The target is the formate dehydrogenase accessory protein FdhD from Mucilaginibacter sp. E4BP6, possibly just one domain of it. Its site is the exposed edge of a β-strand, flanked by helices and loops. The binder is a 64-residue minibinder. Every structure and every effect on binding described here comes from computation, with nothing measured.

Target sequence: MVSLNEDTIPNLRNTERNFYTTSSCGVCGKGSINAIRTVSVYQDQQDDNFINAAILHELPTMLSKHQKVFADTGGLHASALFMPNGELLLVREDVGRHNALDKLIGAAINNNWLPLTKNILLLSGRASFELVQKAAMAGITVIAAVGAPSSLAVELANEFTITLIGFLRNERFNIYTAAHRILIADYETTH

Starting binder: QRTPYTVEFYVPYSDDEEAALAEIEAMAKEDLPGRTVIKRESRRERAPSGSGNRYYYVLTIVYR

The predicted pose of the binder on its target:
């Protein structure tokens, strides 16, 4: 149902390495094509990233318990990385939400875990455009946020075919993009 | 230029359907300010096996 337009598709977001937009994006050479190719390599792996909705409901509780163990005033924002079966892999906290995610991605790089195509990124607050951008560059395909995403975050997640979930708390959630990765009724993930 | 998007709100179903709908509508109003709603549907959907929920009340909104 969701589709993207203009600046998103013919643009160069994925044709260039570090020199974003330095070459004008043609239909076949644009950054969207390179992201699609990168996602296509990850799509062979991505075919395995399906998340049972029951698992989603566990994630905020697991993060909250972890944060309570770290009970001082530090770490107001958290980024957490999970396996599709709900196993917590790591948490990073920071006063700034972007720094928390940067720390998490840095740790994943140091562990040689990239691309994070078979993981769930949980954000303790809102999903901003920049957070989705950072997640996309790390190969993340599923982002769940306790808070709301911005409209620009939704647009970017749609462009990268990233599943974006918001308002994940109290056994409720919204799916904004790429809903196909979330198994609701007729599918059961045995794991 | 506006591309239509679809958001799906999943809320634990209860016998108080009216309260659930009101909560979802309040969330949608806050979540989609200034957006034009094209279509809106609600349904009850079975939750996955193993979850604590038997059903979700689901609101689907197409907007731009």

At the start, the binder's first strand runs alongside the target's Arg172–Tyr176 strand, with backbone hydrogen bonds from binder Glu8 and Tyr10 to target Ile175 and Phe173, respectively. The binder's first helix covers target Arg172 and Tyr176, while its other strands and a loop reach target Ala53, Ala54, His57 and Ile184. Each mutant is made from the incumbent, the best design so far, and compared with it.

## Mutant 1

The binder takes phenylalanine in place of Tyr5, which rests against target Glu155 and Asn158, and aspartate in place of Pro12, which lies against target Glu171 and Arg172.

The mutant ranks far worse and is dropped. Phe5 moves to target Val154, while Asp12 gains a backbone hydrogen bond to target Glu171 but leaves Arg172. Losing a hydroxyl beside polar residues could be costly, as could putting one acid next to another; the two effects cannot be separated.

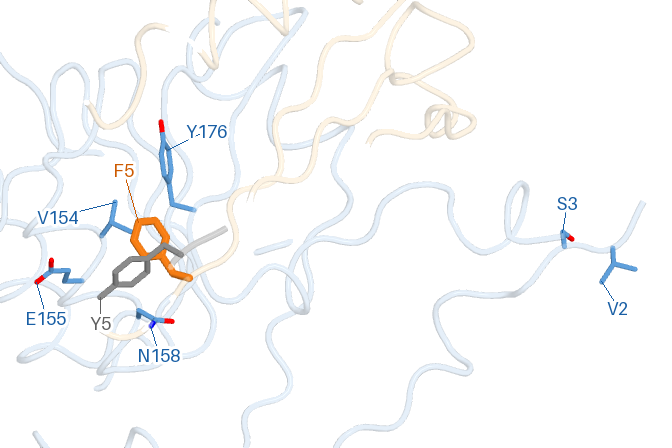
Phenylalanine in place of Tyr5 near target Val154, Glu155 and Asn158, with the old side chain gray, the new one orange and target residues blue. These views use one predicted model apiece and draw its polar contacts as dashes; the discussion ignores those that don't recur across predictions.

## Mutant 2

The single edit is serine in place of Pro48, a binder loop residue that sits against target Ala53 and Ala54.

Predicted binding is essentially unchanged, so proline stays. Ser48 only grazes target Ala54 and Ile184–Asp186, and binder Arg54 picks up a salt bridge to target Glu171. The proline's contacts seem dispensable, or the new bridge offsets their loss.

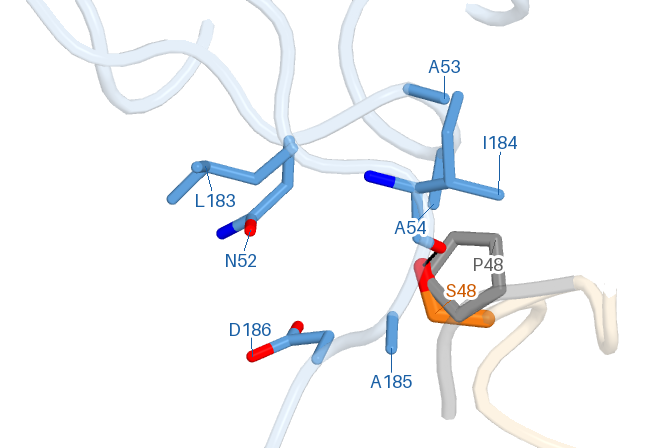
Serine in place of Pro48, with target Ala53, Ala54 and Ile184–Asp186.

## Mutant 3

Next is isoleucine in place of Ala47, which only brushes target Ile184 from the same binder loop.

This ranks better and becomes the incumbent. Ile47 reaches target Ala53, Ala54 and Ile184, suggesting that the larger side chain covers a nonpolar patch that alanine leaves open. Binder Pro48 and Tyr56 each give up some of that patch, while binder Arg35 and Arg54 form salt bridges with target Glu155 and Glu171.

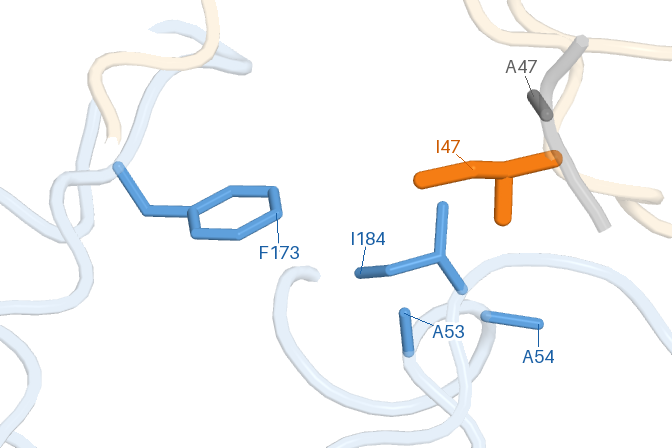
Isoleucine in place of Ala47, with target Ala53, Ala54, Phe173 and Ile184.

## Mutant 4

The binder receives serine in place of Thr6, isoleucine in place of Val7, serine in place of Met27 and aspartate in place of Glu45. Thr6 grazes target Ile175 and Tyr176; the other three lie against target Tyr176, Arg172 and Ile184, respectively.

Predicted binding is reduced, and the incumbent stands. Ser6 and Ile7 keep the old contacts, but Ser27 trades packing on target Arg172 for a hydrogen bond, and Asp45 hardly reaches target Ile184. The shorter side chains may bury less surface, though no one edit is isolated.

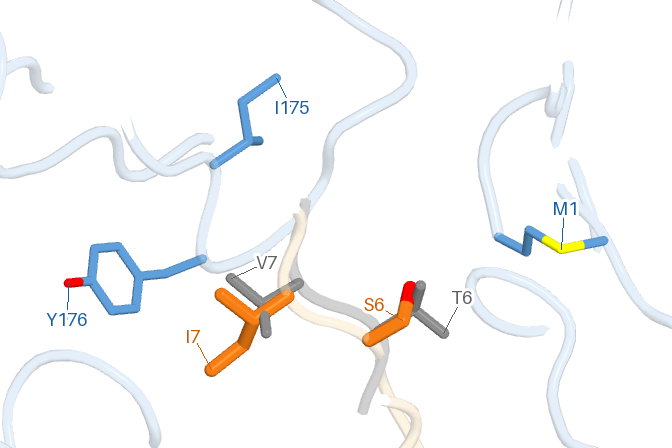
Isoleucine in place of Val7 and serine in place of Thr6, near target Ile175 and Tyr176, with the old binder overlaid on the new pose.

## Mutant 5

The edits are leucine in place of binder Pro12, beside target Glu171 and Arg172, and arginine in place of binder Glu23, which has no stable target contact in the incumbent.

The pair ranks better, and both edits are carried forward. In a shifted pose, Leu12 makes a backbone hydrogen bond with target Glu171, while Arg23 bonds to the backbone of target Asn170 and lies along Arg172. Binder Asp31 leaves target Tyr176 for Phe167 and a salt bridge with Arg172.

Unlike proline, leucine has a backbone NH, which could extend the strand pairing. Asp12 made that bond in mutant 1 too, so the bond alone guarantees nothing, and Arg23 may share the credit.

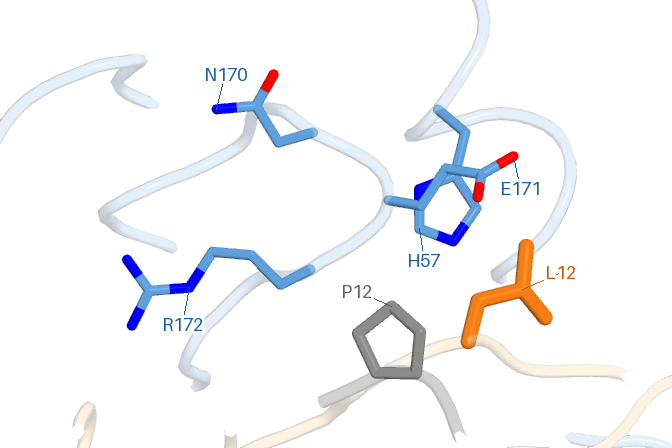
Leucine in place of Pro12, with target His57, Asn170, Glu171 and Arg172.

## Mutant 6

This mutant has methionine in place of Tyr5, which contacts target Val154, Glu155 and Asn158, and leucine in place of Glu8, whose backbone pairs with target Ile175.

Predicted binding is greatly reduced, and neither edit is kept. Met5 finds no lasting partner, and Leu8 moves onto target Tyr176. Binder Phe9 takes over the pairing with target Ile175, and binder Tyr10 loses its bond to target Phe173. The strand appears to have slipped out of register, perhaps for want of the tyrosine's anchoring.

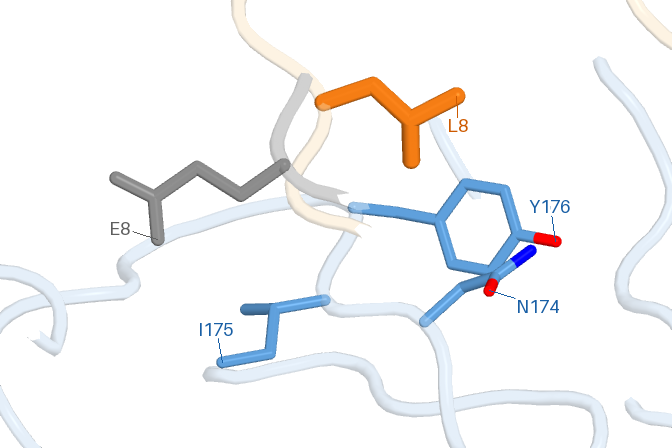
Leucine in place of Glu8, near target Asn174, Ile175 and Tyr176, with the old binder overlaid on the new pose.

## Mutant 7

Here the binder has lysine in place of Arg46, a second-strand residue that lightly touches target Ala185.

The ranking is about level, and arginine remains. Lys46 has no persistent target contact. Swapping one positive side chain for another at the rim probably leaves little to gain or lose.

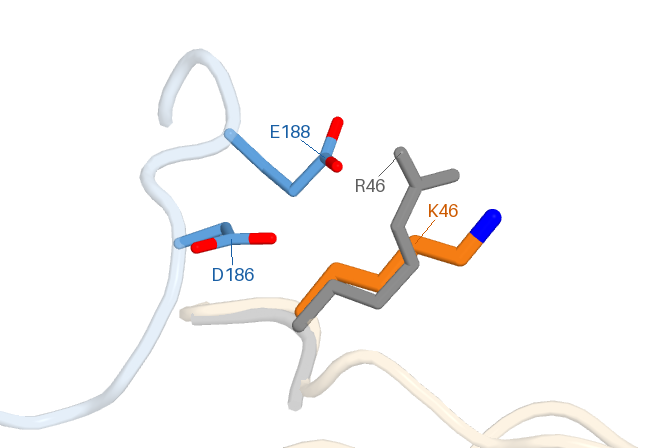
Lysine in place of Arg46, with target Asp186 and Glu188.

## Mutant 8

Leucine in place of Glu8 now appears alone, at the binder position whose backbone bonds to target Ile175.

Predicted binding is about the same, and the incumbent is retained. Leu8 keeps the hydrogen bond, which does not involve the side chain. This points to Met5, alone or combined with Leu8, as the source of the loss in mutant 6.

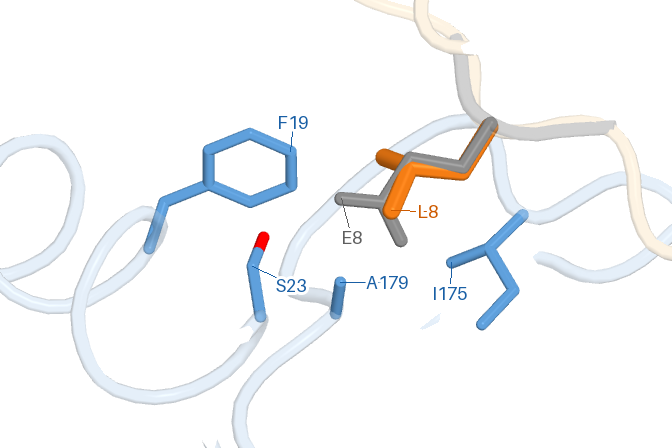
Leucine in place of Glu8, with target Phe19, Ser23, Ile175 and Ala179, and the old binder overlaid on the new pose.

## Mutant 9

The edits are glutamine in place of Glu8, histidine in place of Arg23, glutamate in place of Arg44 and aspartate in place of Glu45. Binder Glu8 pairs with target Ile175, Arg23 holds target Asn170 and Arg172, Arg44 has no regular partner, and Glu45 touches target Ile184.

The mutant ranks much worse and is set aside. Gln8 and Asp45 preserve their contacts and Glu44 stays clear of the target, but His23 loses both of arginine's partners. Binder Tyr56 also comes off target Ala53 and Ile184. Histidine's shorter reach is a plausible cause, although the charge reversal at position 44 could contribute.

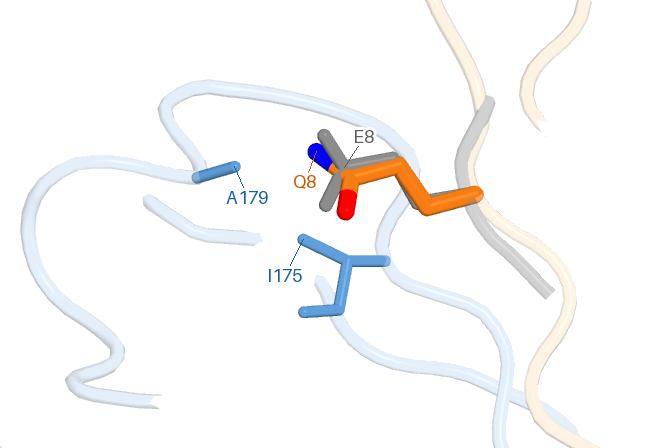
Glutamine in place of Glu8, with target Ile175 and Ala179.

## Mutant 10

The binder takes asparagine in place of Thr6, valine in place of Tyr10, lysine in place of Arg44 and lysine in place of Glu45. Tyr10 covers target Phe173, Ile175 and Ile184. Thr6 skims target Ile175 and Tyr176, Glu45 meets target Ile184, and Arg44 stays off the interface.

It ranks worse, leaving the incumbent in place. Val10 keeps the backbone bond to target Phe173 but no longer reaches Ile175, and binder Asp31 loses target Phe167, Arg172 and Asn174. Lys45 adds target Ala185 and Asp186, evidently without making up the difference. Valine may be too small for this hydrophobic surface.

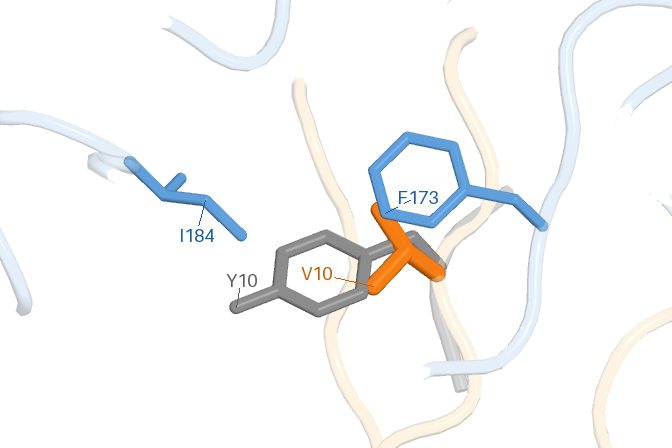
Valine in place of Tyr10, with target Phe173 and Ile184, and the old binder overlaid on the new pose.

## Mutant 11

This mutant carries tryptophan in place of Val7, asparagine in place of Tyr10, tyrosine in place of Arg44 and threonine in place of Tyr56. Binder Val7 sits on target Tyr176, and Arg44 has no fixed partner. Tyr10 and Tyr56 share target Phe173 and Ile184, with Tyr56 also touching target Ala53 and hydrogen-bonding to His57.

Predicted binding is sharply reduced, and the edits are discarded. The modelled pose is too uncertain to assign contacts. Replacing both rings with small polar groups likely strips the hydrophobic centre of the interface, though the bulky Trp7 may also interfere.

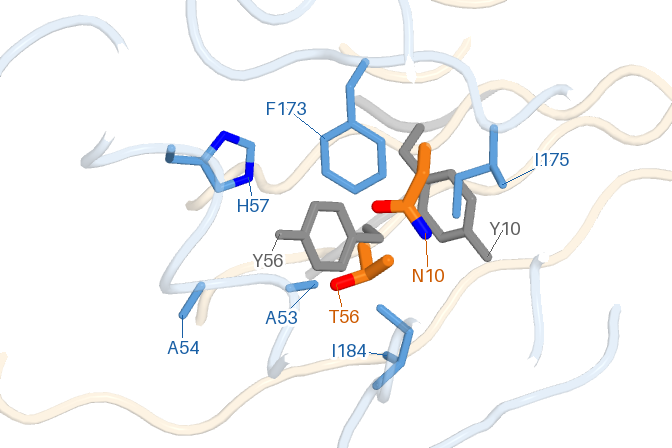
Asparagine in place of Tyr10 and threonine in place of Tyr56, laid onto the earlier pose near target His57, Phe173, Ile175 and Ile184.

## Mutant 12

The edits are leucine in place of Ile38, alanine in place of Ile47, leucine in place of Ser51 and glutamine in place of Tyr57. None of these binder residues holds a consistent target contact in the incumbent, including Ile47, which has lost its earlier ones.

Predicted binding is improved, and this becomes the incumbent with all four edits. The pose shifts, and Leu51 settles on target Ala54 and His57 while Ala47 just brushes Ile184. Binder Pro48 gains target Asn52 and Ile184, and binder Ser49 hydrogen-bonds to target Asp186. Leu38 and Gln57 remain off the interface. Better seating of the loop, with Leu51 supplying nonpolar contact, is the likeliest explanation, but no edit is tested alone.

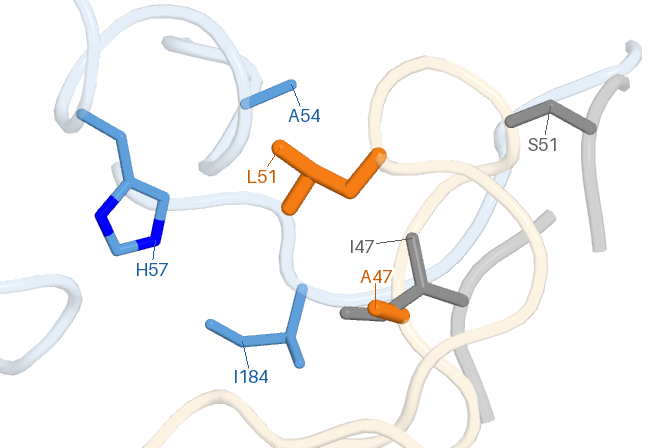
Leucine in place of Ser51 and alanine in place of Ile47, near target Ala54, His57 and Ile184, with the old binder overlaid on the new pose.

## Mutant 13

The binder receives methionine in place of Tyr5, threonine in place of Asp31, lysine in place of Arg46 and alanine in place of Pro48. Tyr5 lies on target Glu155 and Asn158, and Asp31 engages target Phe167, Arg172 and Asn174. Arg46 grazes target Ile184 and Ala185, while Pro48 meets target Asn52 and Ile184.

The result ranks far below the incumbent and is not kept. The binder docks differently, with Met5 on target His57 and Glu171, Thr31 on target Ile184, and Lys46 and Ala48 disengaged. Lysine at 46 and serine at 48 were tolerated earlier, so suspicion falls mainly on the loss of Tyr5 and of Asp31's salt bridge.

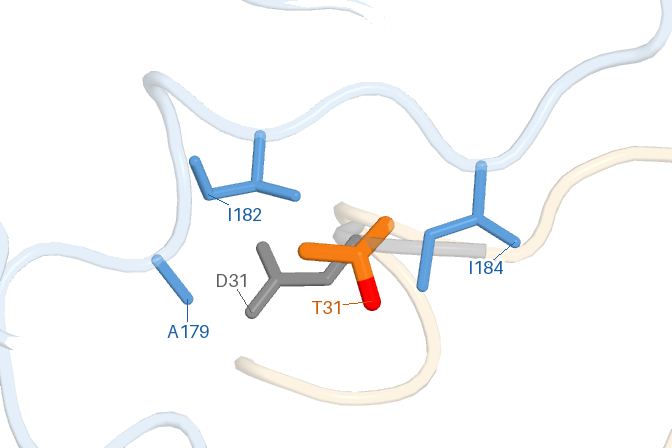
Threonine in place of Asp31, with target Ala179, Ile182 and Ile184, and the old binder overlaid on the new pose.

## Mutant 14

The only edit is glutamate in place of Pro4, near the binder's N-terminus and without a stable target contact.

Predicted binding hardly moves, so proline stays. Glu4 finds no partner either, as expected of a position outside the interface. A new hydrogen bond from binder Arg35 to target Ser151 brings no evident benefit.

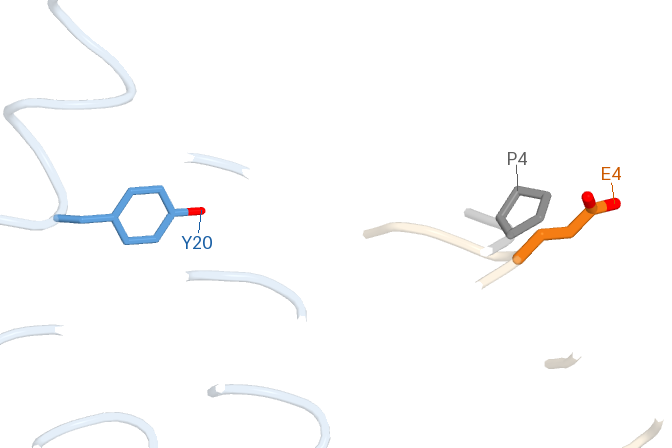
Glutamate in place of Pro4, with target Tyr20.

## Mutant 15

This mutant has isoleucine in place of Thr3, phenylalanine in place of Pro4, glutamine in place of Arg35 and asparagine in place of Pro48. Binder Thr3 and Pro4 have no regular partners, Arg35 skims target Ser151, and Pro48 rests on target Asn52 and Ile184.

It ranks about even with the incumbent, which is retained. Asn48 hydrogen-bonds to target Asn52 and the backbones of Leu183 and Ile184. Ile3 meets target Thr22, Phe4 brushes target Tyr20, and Gln35 makes no lasting contact. The added contacts do not explain the flat outcome, though exposed hydrogen bonds may merely replace those made with water.

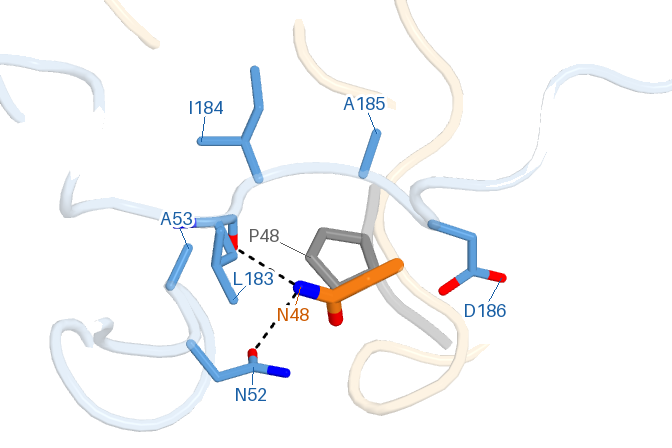
Asparagine in place of Pro48, near target Asn52 and Leu183–Asp186, with the old binder overlaid on the new pose.

## Mutant 16

The edits are aspartate in place of Glu8, valine in place of Leu12, tyrosine in place of Arg23 and leucine in place of Arg46. Binder Glu8 and Leu12 pair with target Ile175 and Glu171, Arg23 holds target Asn170 and Arg172, and Arg46 lightly touches target Ile184 and Ala185.

Predicted binding is much reduced, and the incumbent holds. The pose shifts, none of the new residues keeps a target contact, and binder Asp31 loses its bonds to target Arg172 and Asn174. Aspartate is a poor strand former, and tyrosine cannot reproduce arginine's hydrogen bonding, so several edits may together undo the pairing.

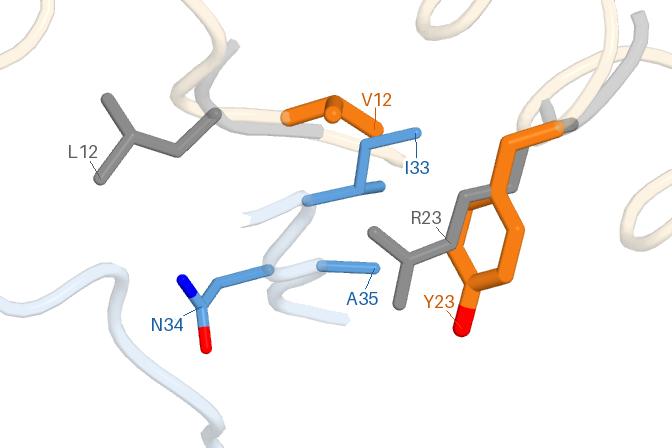
Tyrosine in place of Arg23 and valine in place of Leu12, with target Ile33, Asn34 and Ala35, and the old binder overlaid on the new pose.

## What the predictions favor

The best design is mutant 12, which ranks far better than the start and has a confidently modelled interface. It carries Leu12, Arg23, Leu38, Leu51 and Gln57, with position 47 back at alanine.

Final binder: QRTPYTVEFYVLYSDDEEAALARIEAMAKEDLPGRTVLKRESRRERAPSGLGNRYYQVLTIVYR

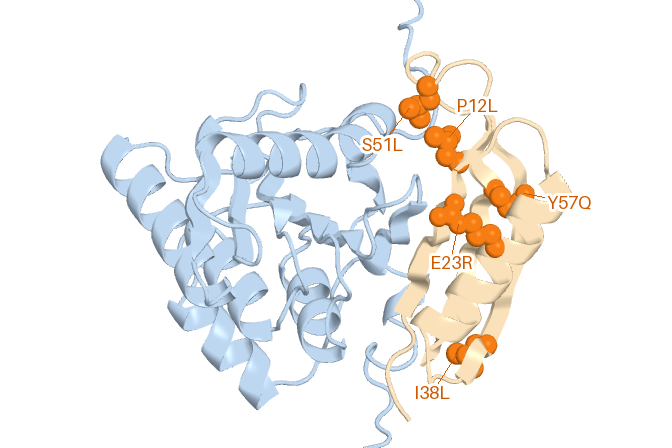
The final complex, with the target pale blue, the binder pale orange and side chains that differ from the start as orange spheres.

The predictions favor a binder strand held in register, with positions 8, 10 and 12 pairing through the backbone to target Ile175, Phe173 and Glu171. Position 8 accepts glutamate or leucine, and position 12 does best as leucine, in company with Arg23.

Around that strand, they favor large aromatics at binder positions 10 and 56 over target Phe173 and Ile184, and a nonpolar loop side chain, such as Leu51 or the earlier Ile47, near target Ala54. On the binder's helix, the preferred set is a long Arg23 reaching target Asn170, Met27 lying along target Arg172, and an acidic Asp31 bridging to that same arginine. Binder Tyr5 is best left against target Glu155 and Asn158.

The changes to avoid are replacing Tyr5, Arg23 or Asp31 and shrinking the central tyrosines. Every mutant that does so ranks worse, although each carries other edits too. Binder positions 4, 46 and 48 tolerate some variation, but the changes tried there bring no predicted gain.